# A helical minibinder against KKC1_21480

The target was the UPF0342 protein KKC1_21480 from Clostridia.

Target sequence: MLPYDKAYELAKALAQSEEYKNYLQAKEKLERDDKNLKMLQEFKRRQLAIQMAELAGQEVDEEQIEQVERLYEIISLNPVINEFLTAEYRFSRMMADIQNIINEAISAWFELEDKNDYIN

Starting binder: SISFALFAYTRFVRAIFAYEEYLAENPDDDDDEEDRRLLRKLRNLLRAMSDVLDELMSSGSDDDPDLRRTLYSLYREARRVLRELFRRRAA

In silico complex, binder last:
Amino acid sequence: MLPYDKAYELAKALAQSEEYKNYLQAKEKLERDDKNLKMLQEFKRRQLAIQMAELAGQEVDEEQIEQVERLYEIISLNPVINEFLTAEYRFSRMMADIQNIINEAISAWFELEDKNDYIN
Amino acid sequence: SISFALFAYTRFVRAIFAYEEYLAENPDDDDDEEDRRLLRKLRNLLRAMSDVLDELMSSGSDDDPDLRRTLYSLYREARRVLRELFRRRAA
């Protein structure tokens, strides 16, 4: 079916994109240095803790947020981690843009469910 | 530095994809209209954030105080929207 054929073509284009290749290269450089990898893992662990607290309906301590912000300052001094964050951002941007393209092309499908909200 | 905003942008994108999966798995939820409205708002905020981030990175200077102030304002609003999405799921 044509939409599924185009979806497979899109997946192939994504996997071959410079953004995806740069992400994989930056990830590999990061994983080669255990110190850099552990630093990023600690960052992700603190992010996950905040996310889990928010999902449970708990107040997130302002000190926890400040700790994440301080850790990101340390991370920004590390060029391998900075390269990874930049590459991940660019690929995430591409994924978000693709979602927006799809959503705009089929926007009427969403608007039909909102009988009284034709503008959004 | 802008590294925090790069991290935050990625987190918001991943959260949108996760929440879209939740909505696809729960199609009979009566409140899906508000969830979709909040997701549209979050996507719009992310577009604005990426515009500011791209400008900061392309200029070769992440010291522009007006752009950084705008970026932080967008981040705070995106965080607020994401918290509301999570609050609705927890209820």

Every structure and outcome described here came from calculation, and none from measurement.

## The face against target Y89 and R93

Round 1 combined F7L and D54V, and the variant ranked far lower than the starting design. On the binder's first helix, F7 had rested against target F43 and Q47. On its second, D54 had formed a hydrogen bond with target Y89 and a salt bridge with target R93. The swaps removed an aromatic ring and a polar partner together. No reliable complex was predicted, so either loss could have been responsible.

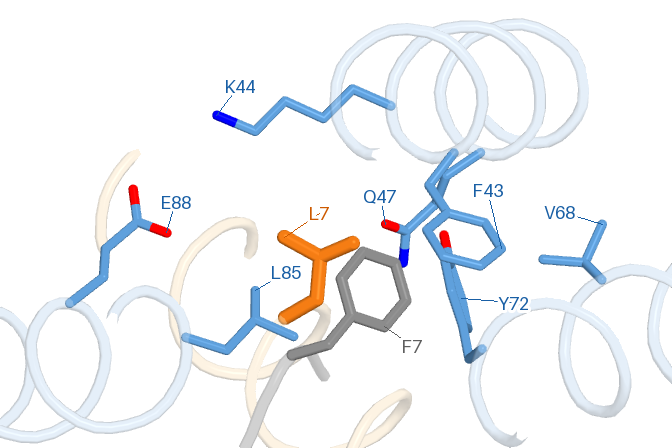
F7L beside target F43, Q47 and Y72, with the old side chain gray, the new one orange and target residues blue. Each close-up shows one of several predicted models, with close polar atoms joined by dashes; some don't hold up in repeat predictions, and the text doesn't count them.

In round 2, S1D with Y9V was strongly disfavored by the calculation. Binder S1 had hydrogen-bonded to target S76, while binder Y9 had lain across target Y89, S92 and R93. The variant could not be placed with confidence. Valine was probably too short to cover the same stretch of helix, although the new charge at the binder's tip may also have mattered.

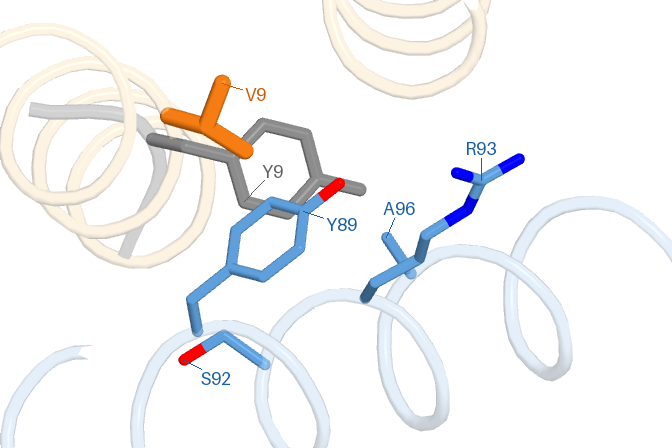
Y9V with target Y89, S92, R93 and A96.

L53R and D54E, tried in round 3, scored far below the start. Both original residues had met target Y89, the leucine through packing and the aspartate through a hydrogen bond. Glutamate preserved the negative charge but lengthened its reach, and arginine put a positive charge at a nonpolar contact near target R93. Either might have disturbed the fit, but the predicted arrangement was too uncertain to show how.

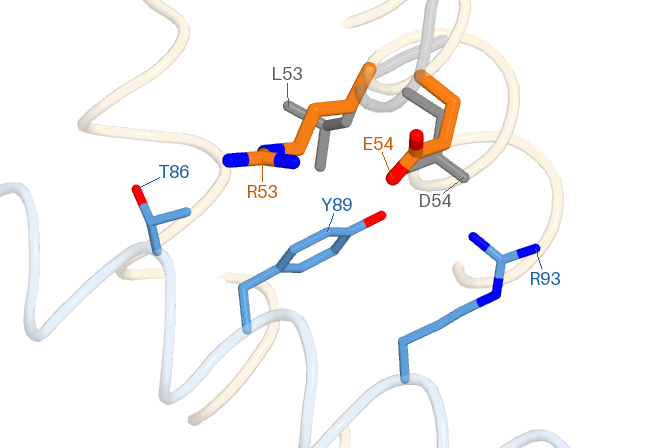
L53R and D54E, laid onto the earlier design's pose, near target T86, Y89 and R93.

Round 4 paired E20R with L53P and ranked much lower. Binder E20 had made no consistent contact, whereas L53 had leaned on target Y89. Proline lacks the backbone hydrogen that a helix needs, so distortion of the binder's second helix was a plausible cause. With no dependable model of the complex, the charge reversal could not be excluded.

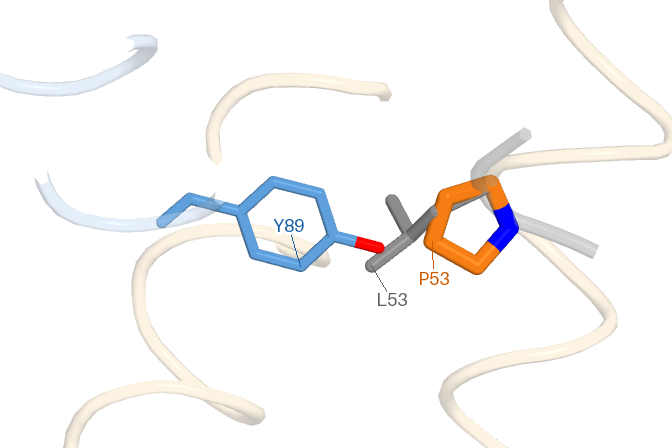
L53P next to target Y89.

For round 5 the swaps were Y9W and R40L, which the calculation heavily disfavored. Binder R40 had only grazed target D117, while Y9 had been seated against target Y89, S92 and R93. No convincing docking emerged. Tryptophan is aromatic, but its wider ring system may have fitted poorly in tyrosine's place; the leucine's share in the result was unknown.

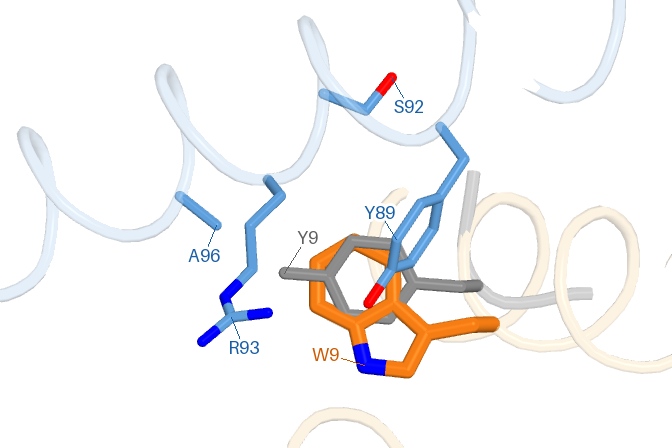
Y9W among target Y89, S92, R93 and A96.

## The first helix and its surroundings

Round 6 introduced R11M and D54R, and the result scored far below the start. Binder R11 had lain against target Q47, and D54 had paired with target R93. Arginine at binder position 54 would have set like charges side by side. That repulsion remained an inference, since two residues changed and the variant's position on the target was unresolved.

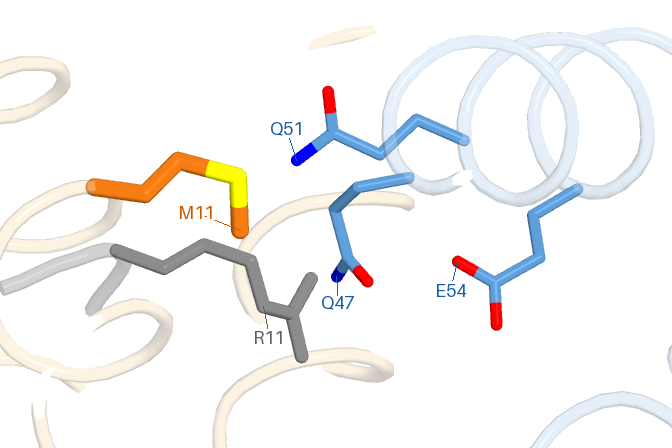
R11M near target Q47, Q51 and E54.

F7Y with R14K, in round 7, ranked about level with the start and was not kept. Binder Y7 retained the contacts with target F43 and Q47 and also reached target K44, Y72 and L85. Binder K14 preserved the salt bridge to target E88. Both swaps conserved the character of the side chain, which probably explained their tolerance, but the wider contact brought no evident gain.

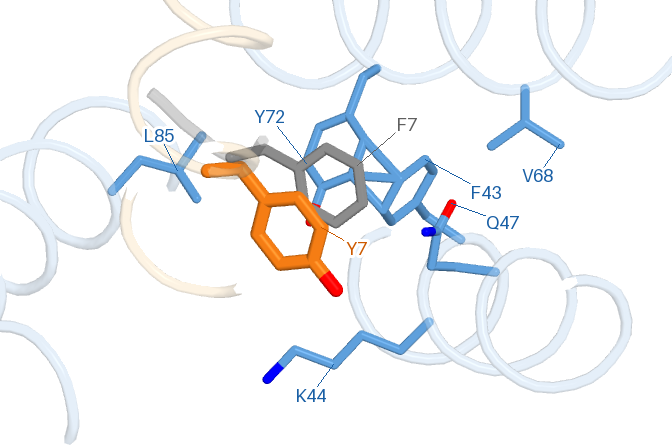
F7Y surrounded by target F43, K44, Q47, Y72 and L85.

Round 8 made the binder swaps T10A and Y72R, and the calculation favored them. On the first helix, A10 still touched target E88 but gave up threonine's contact with target S92. On the third, binder Y72 had merely brushed target E69, whereas arginine formed salt bridges with target E62, E66 and E69. Matching this acidic patch with a positive charge was an attractive explanation, though the smaller residue at position 10 may have helped too. The variant became the best design so far.

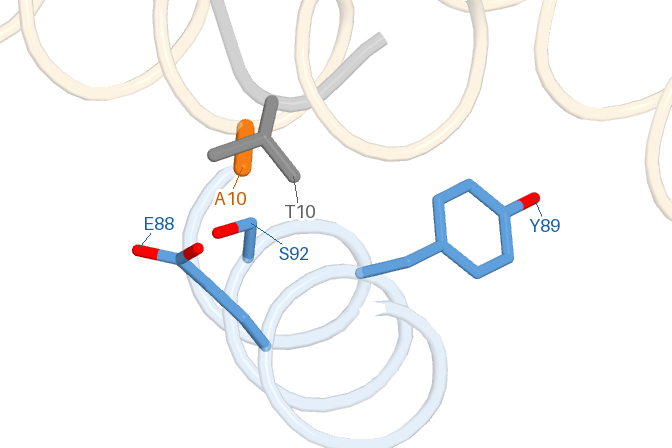
T10A facing target E88, Y89 and S92.

In round 9, F4L and I16L ranked far lower than that design. Binder F4 had nestled among target Q47, V68, E69 and Y72; leucine kept only Y72 of these and picked up target F43. Binder I16 had scarcely reached target Q99, and L16 had no regular partner. The hydrogen bond from binder R14 to target Y23 also disappeared. The broad phenyl ring seemed better able than leucine to span neighboring target helices, although it was not tested alone.

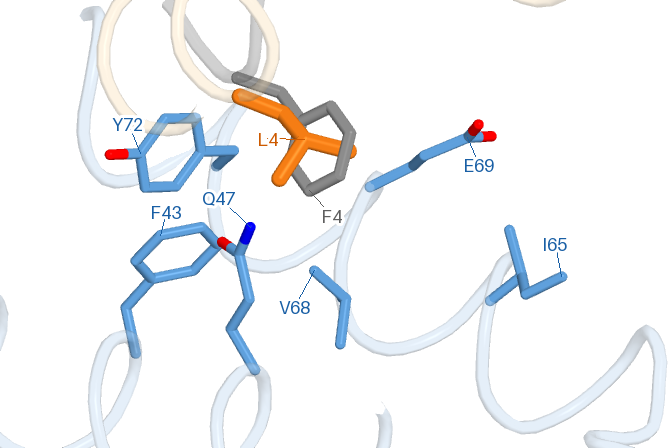
F4L with target F43, Q47, V68, E69 and Y72.

## Around target E69 and Y89

A5F and L53I were added in round 10 and scored above the best design so far, so both were carried forward. Binder A5 had lacked a lasting contact, but phenylalanine extended to target E69. Isoleucine maintained leucine's packing against target Y89. Nearby, binder F4 gained contact with target I65, and binder R68 formed a salt bridge with target E69. The ring may have widened the buried surface while isoleucine preserved a nonpolar contact, but their contributions were not separated.

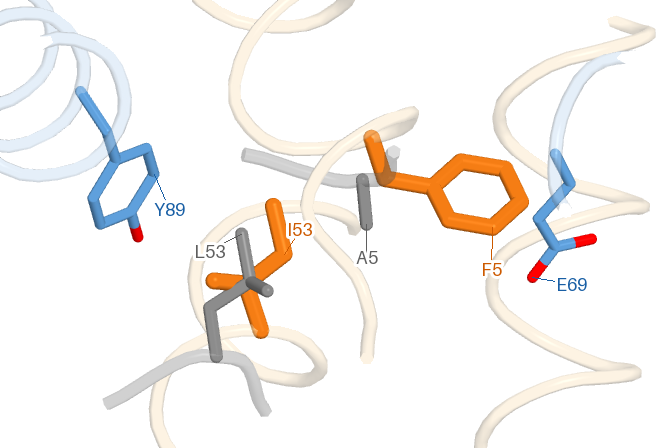
A5F and L53I with target E69 and Y89.

Round 11 tested I53M and R68Y, which left the ranking essentially unchanged and were set aside. Methionine still lay against target Y89, suggesting that several aliphatic shapes suited this spot. Binder Y68 found no stable partner, losing arginine's salt bridges to target E69 and E73. Those bridges apparently added little, as is common for ion pairs exposed to water, unless the methionine offset their loss.

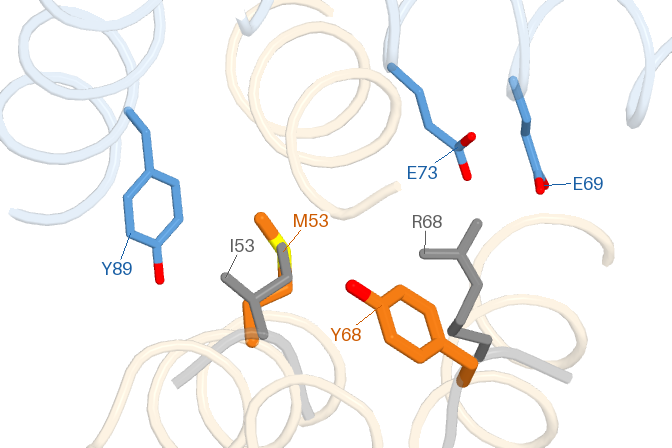
I53M and R68Y with target E69, E73 and Y89.

## Along the target helix from E88 to Q99

The swaps of round 12, L6S and A10M, were disfavored by the calculation. Binder S6 still touched target Y89, though serine offers less nonpolar surface than leucine. M10 kept target E88 and added target S92. Meanwhile, binder V13 lost its contact with target S92, and binder R14 lost its bonds to target Y23 and E88. The long methionine may have crowded its helical neighbors, and thinner packing at position 6 could also have contributed.

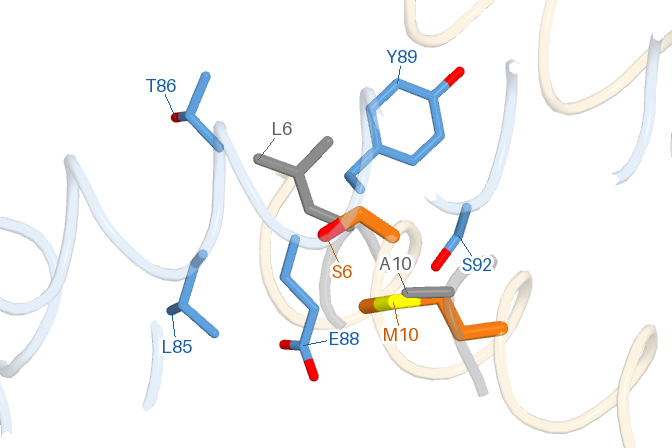
L6S and A10M beside target L85, E88, Y89 and S92.

With F17M and R68Q, round 13 ranked lower than the best design so far. Binder F17 had covered target M95 and Q99, but methionine reached only M95. Binder Q68 lost the salt bridges to target E69 and E73, and binder S1 and F4 also shed contacts. Because losing R68 had been tolerated in round 11, removal of the ring was the likelier cause, though not a proven one.

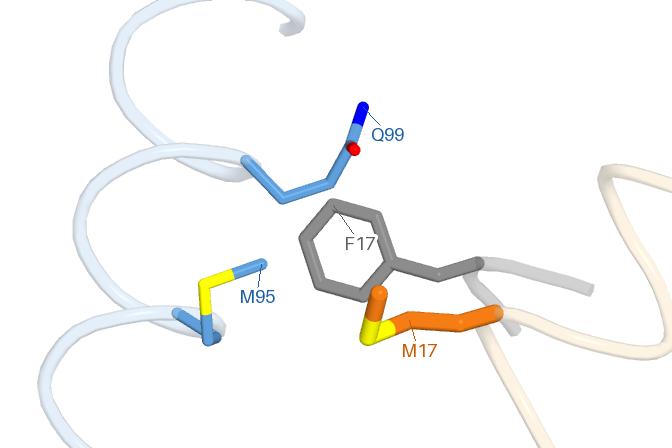
F17M against target M95 and Q99.

## The third helix and the rim

Round 14 brought R79E and A83 in place of the arginines (R79E and R83A) and ranked higher, becoming the best design so far. Binder R79 had touched target I50 and formed a salt bridge with target E54; glutamate lay against target Q51 instead. Binder A83 stayed against target E54 and L55 without arginine's hydrogen bond to the E54 backbone. These local losses did not explain the gain. On the first helix, however, binder F4 newly reached target I50, F7 reached target L40, and R11 hydrogen-bonded to target Q47. Removing the long side chains may have let that helix settle more closely.

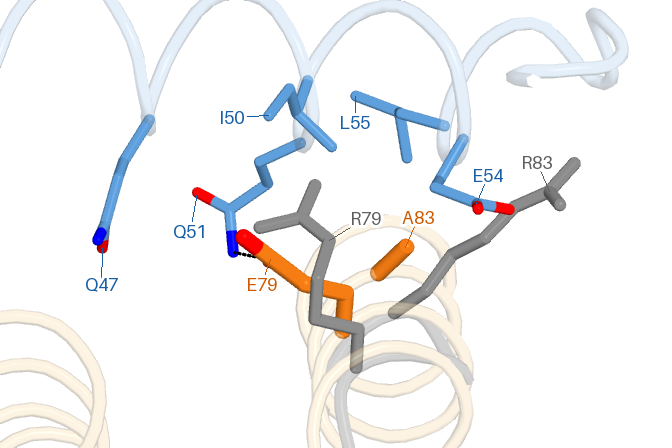
R79E and R83A near target I50, Q51, E54 and L55.

In round 15, D54T and R76F scored on a par with that design and were not adopted. Threonine replaced aspartate's bonds to target Y89 and R93 with a hydrogen bond to R93. Phenylalanine kept contact with target I65 and traded arginine's hydrogen bond to the backbone of target V60 for packing against that residue. A negative charge at binder position 54 thus appeared dispensable here, where a small polar group remained.

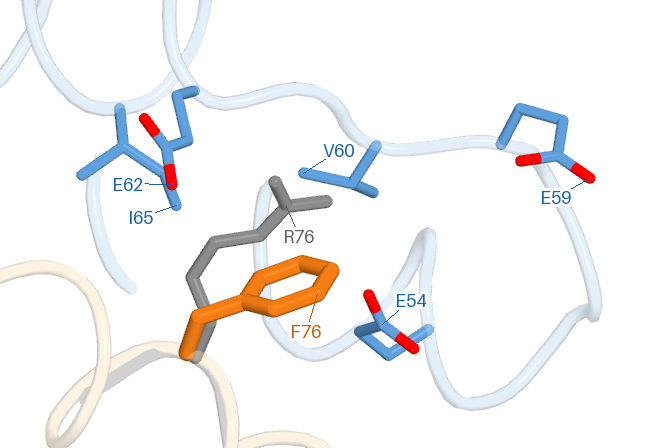
R76F with target E59, V60, E62 and I65.

## The center and edges of the interface

Y9R and E20D, the pair in round 16, ranked far lower. Binder R9 still met target Y89 but lost tyrosine's contacts with target S92 and R93, whereas D20 retained glutamate's hydrogen bond to target Q99. Binder F7 also came away from target F43 and Q47. A flexible cation near target R93 was probably a poor substitute for the flat ring. This agreed with the earlier swaps at position 9, although each had a companion.

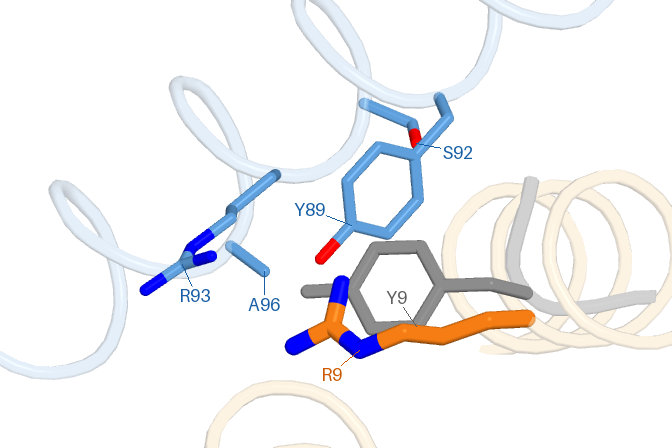
Y9R alongside target Y89, S92, R93 and A96.

Round 17 combined R68N and F86S, which the calculation neither favored nor disfavored, and the best design so far stood. Asparagine gave up the salt bridges to target E69 and E73, and serine only skimmed target Q51, where phenylalanine had rested. Binder R76 gained a salt bridge to target E54. The lost contacts seemed to be minor or readily compensated.

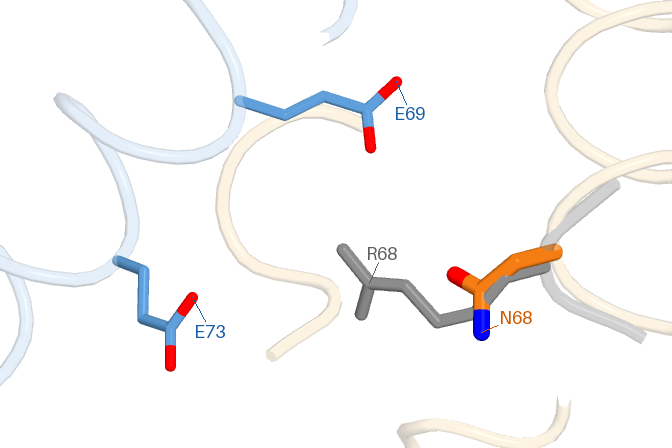
R68N near target E69 and E73.

## What the predictions favored

The best design overall came from round 14. It carried A5F, T10A, L53I, Y72R, R79E and R83A, ranked far higher than the start, and had a confidently predicted interface.

Final binder: SISFFLFAYARFVRAIFAYEEYLAENPDDDDDEEDRRLLRKLRNLLRAMSDVIDELMSSGSDDDPDLRRTLRSLYREAERVLAELFRRRAA

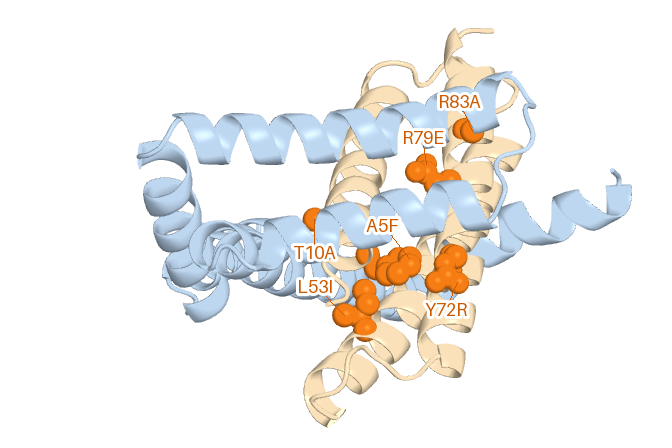
The whole final complex, with the target pale blue, the binder pale orange and side chains that differ from the start as orange spheres.

The predictions favored a binder with an aromatic first helix. F4 and F7 occupied the surface around target Q47 and Y72, F5 met target E69, Y9 covered target Y89, S92 and R93, and F17 lay on target M95 and Q99. Between these rings, the preferred design had leucine at position 6, a small residue at 10 and a positive charge at 14 facing target E88.

On the binder's second helix, leucine, isoleucine or methionine at position 53 suited target Y89, and aspartate or threonine at 54 supplied a polar partner for target R93. On the third, the calculation favored designs with arginine at 72 facing target E62, E66 and E69, and with glutamate and alanine replacing the arginines at 79 and 83. Binder positions 68, 76 and 86 appeared more forgiving.

Since all swaps came in pairs, the cautions were inferences. The predictions argued against replacing binder Y9, removing the rings at 4 or 17, combining a smaller residue at 6 with a bulky one at 10, putting proline or arginine at 53, and putting valine or arginine at 54.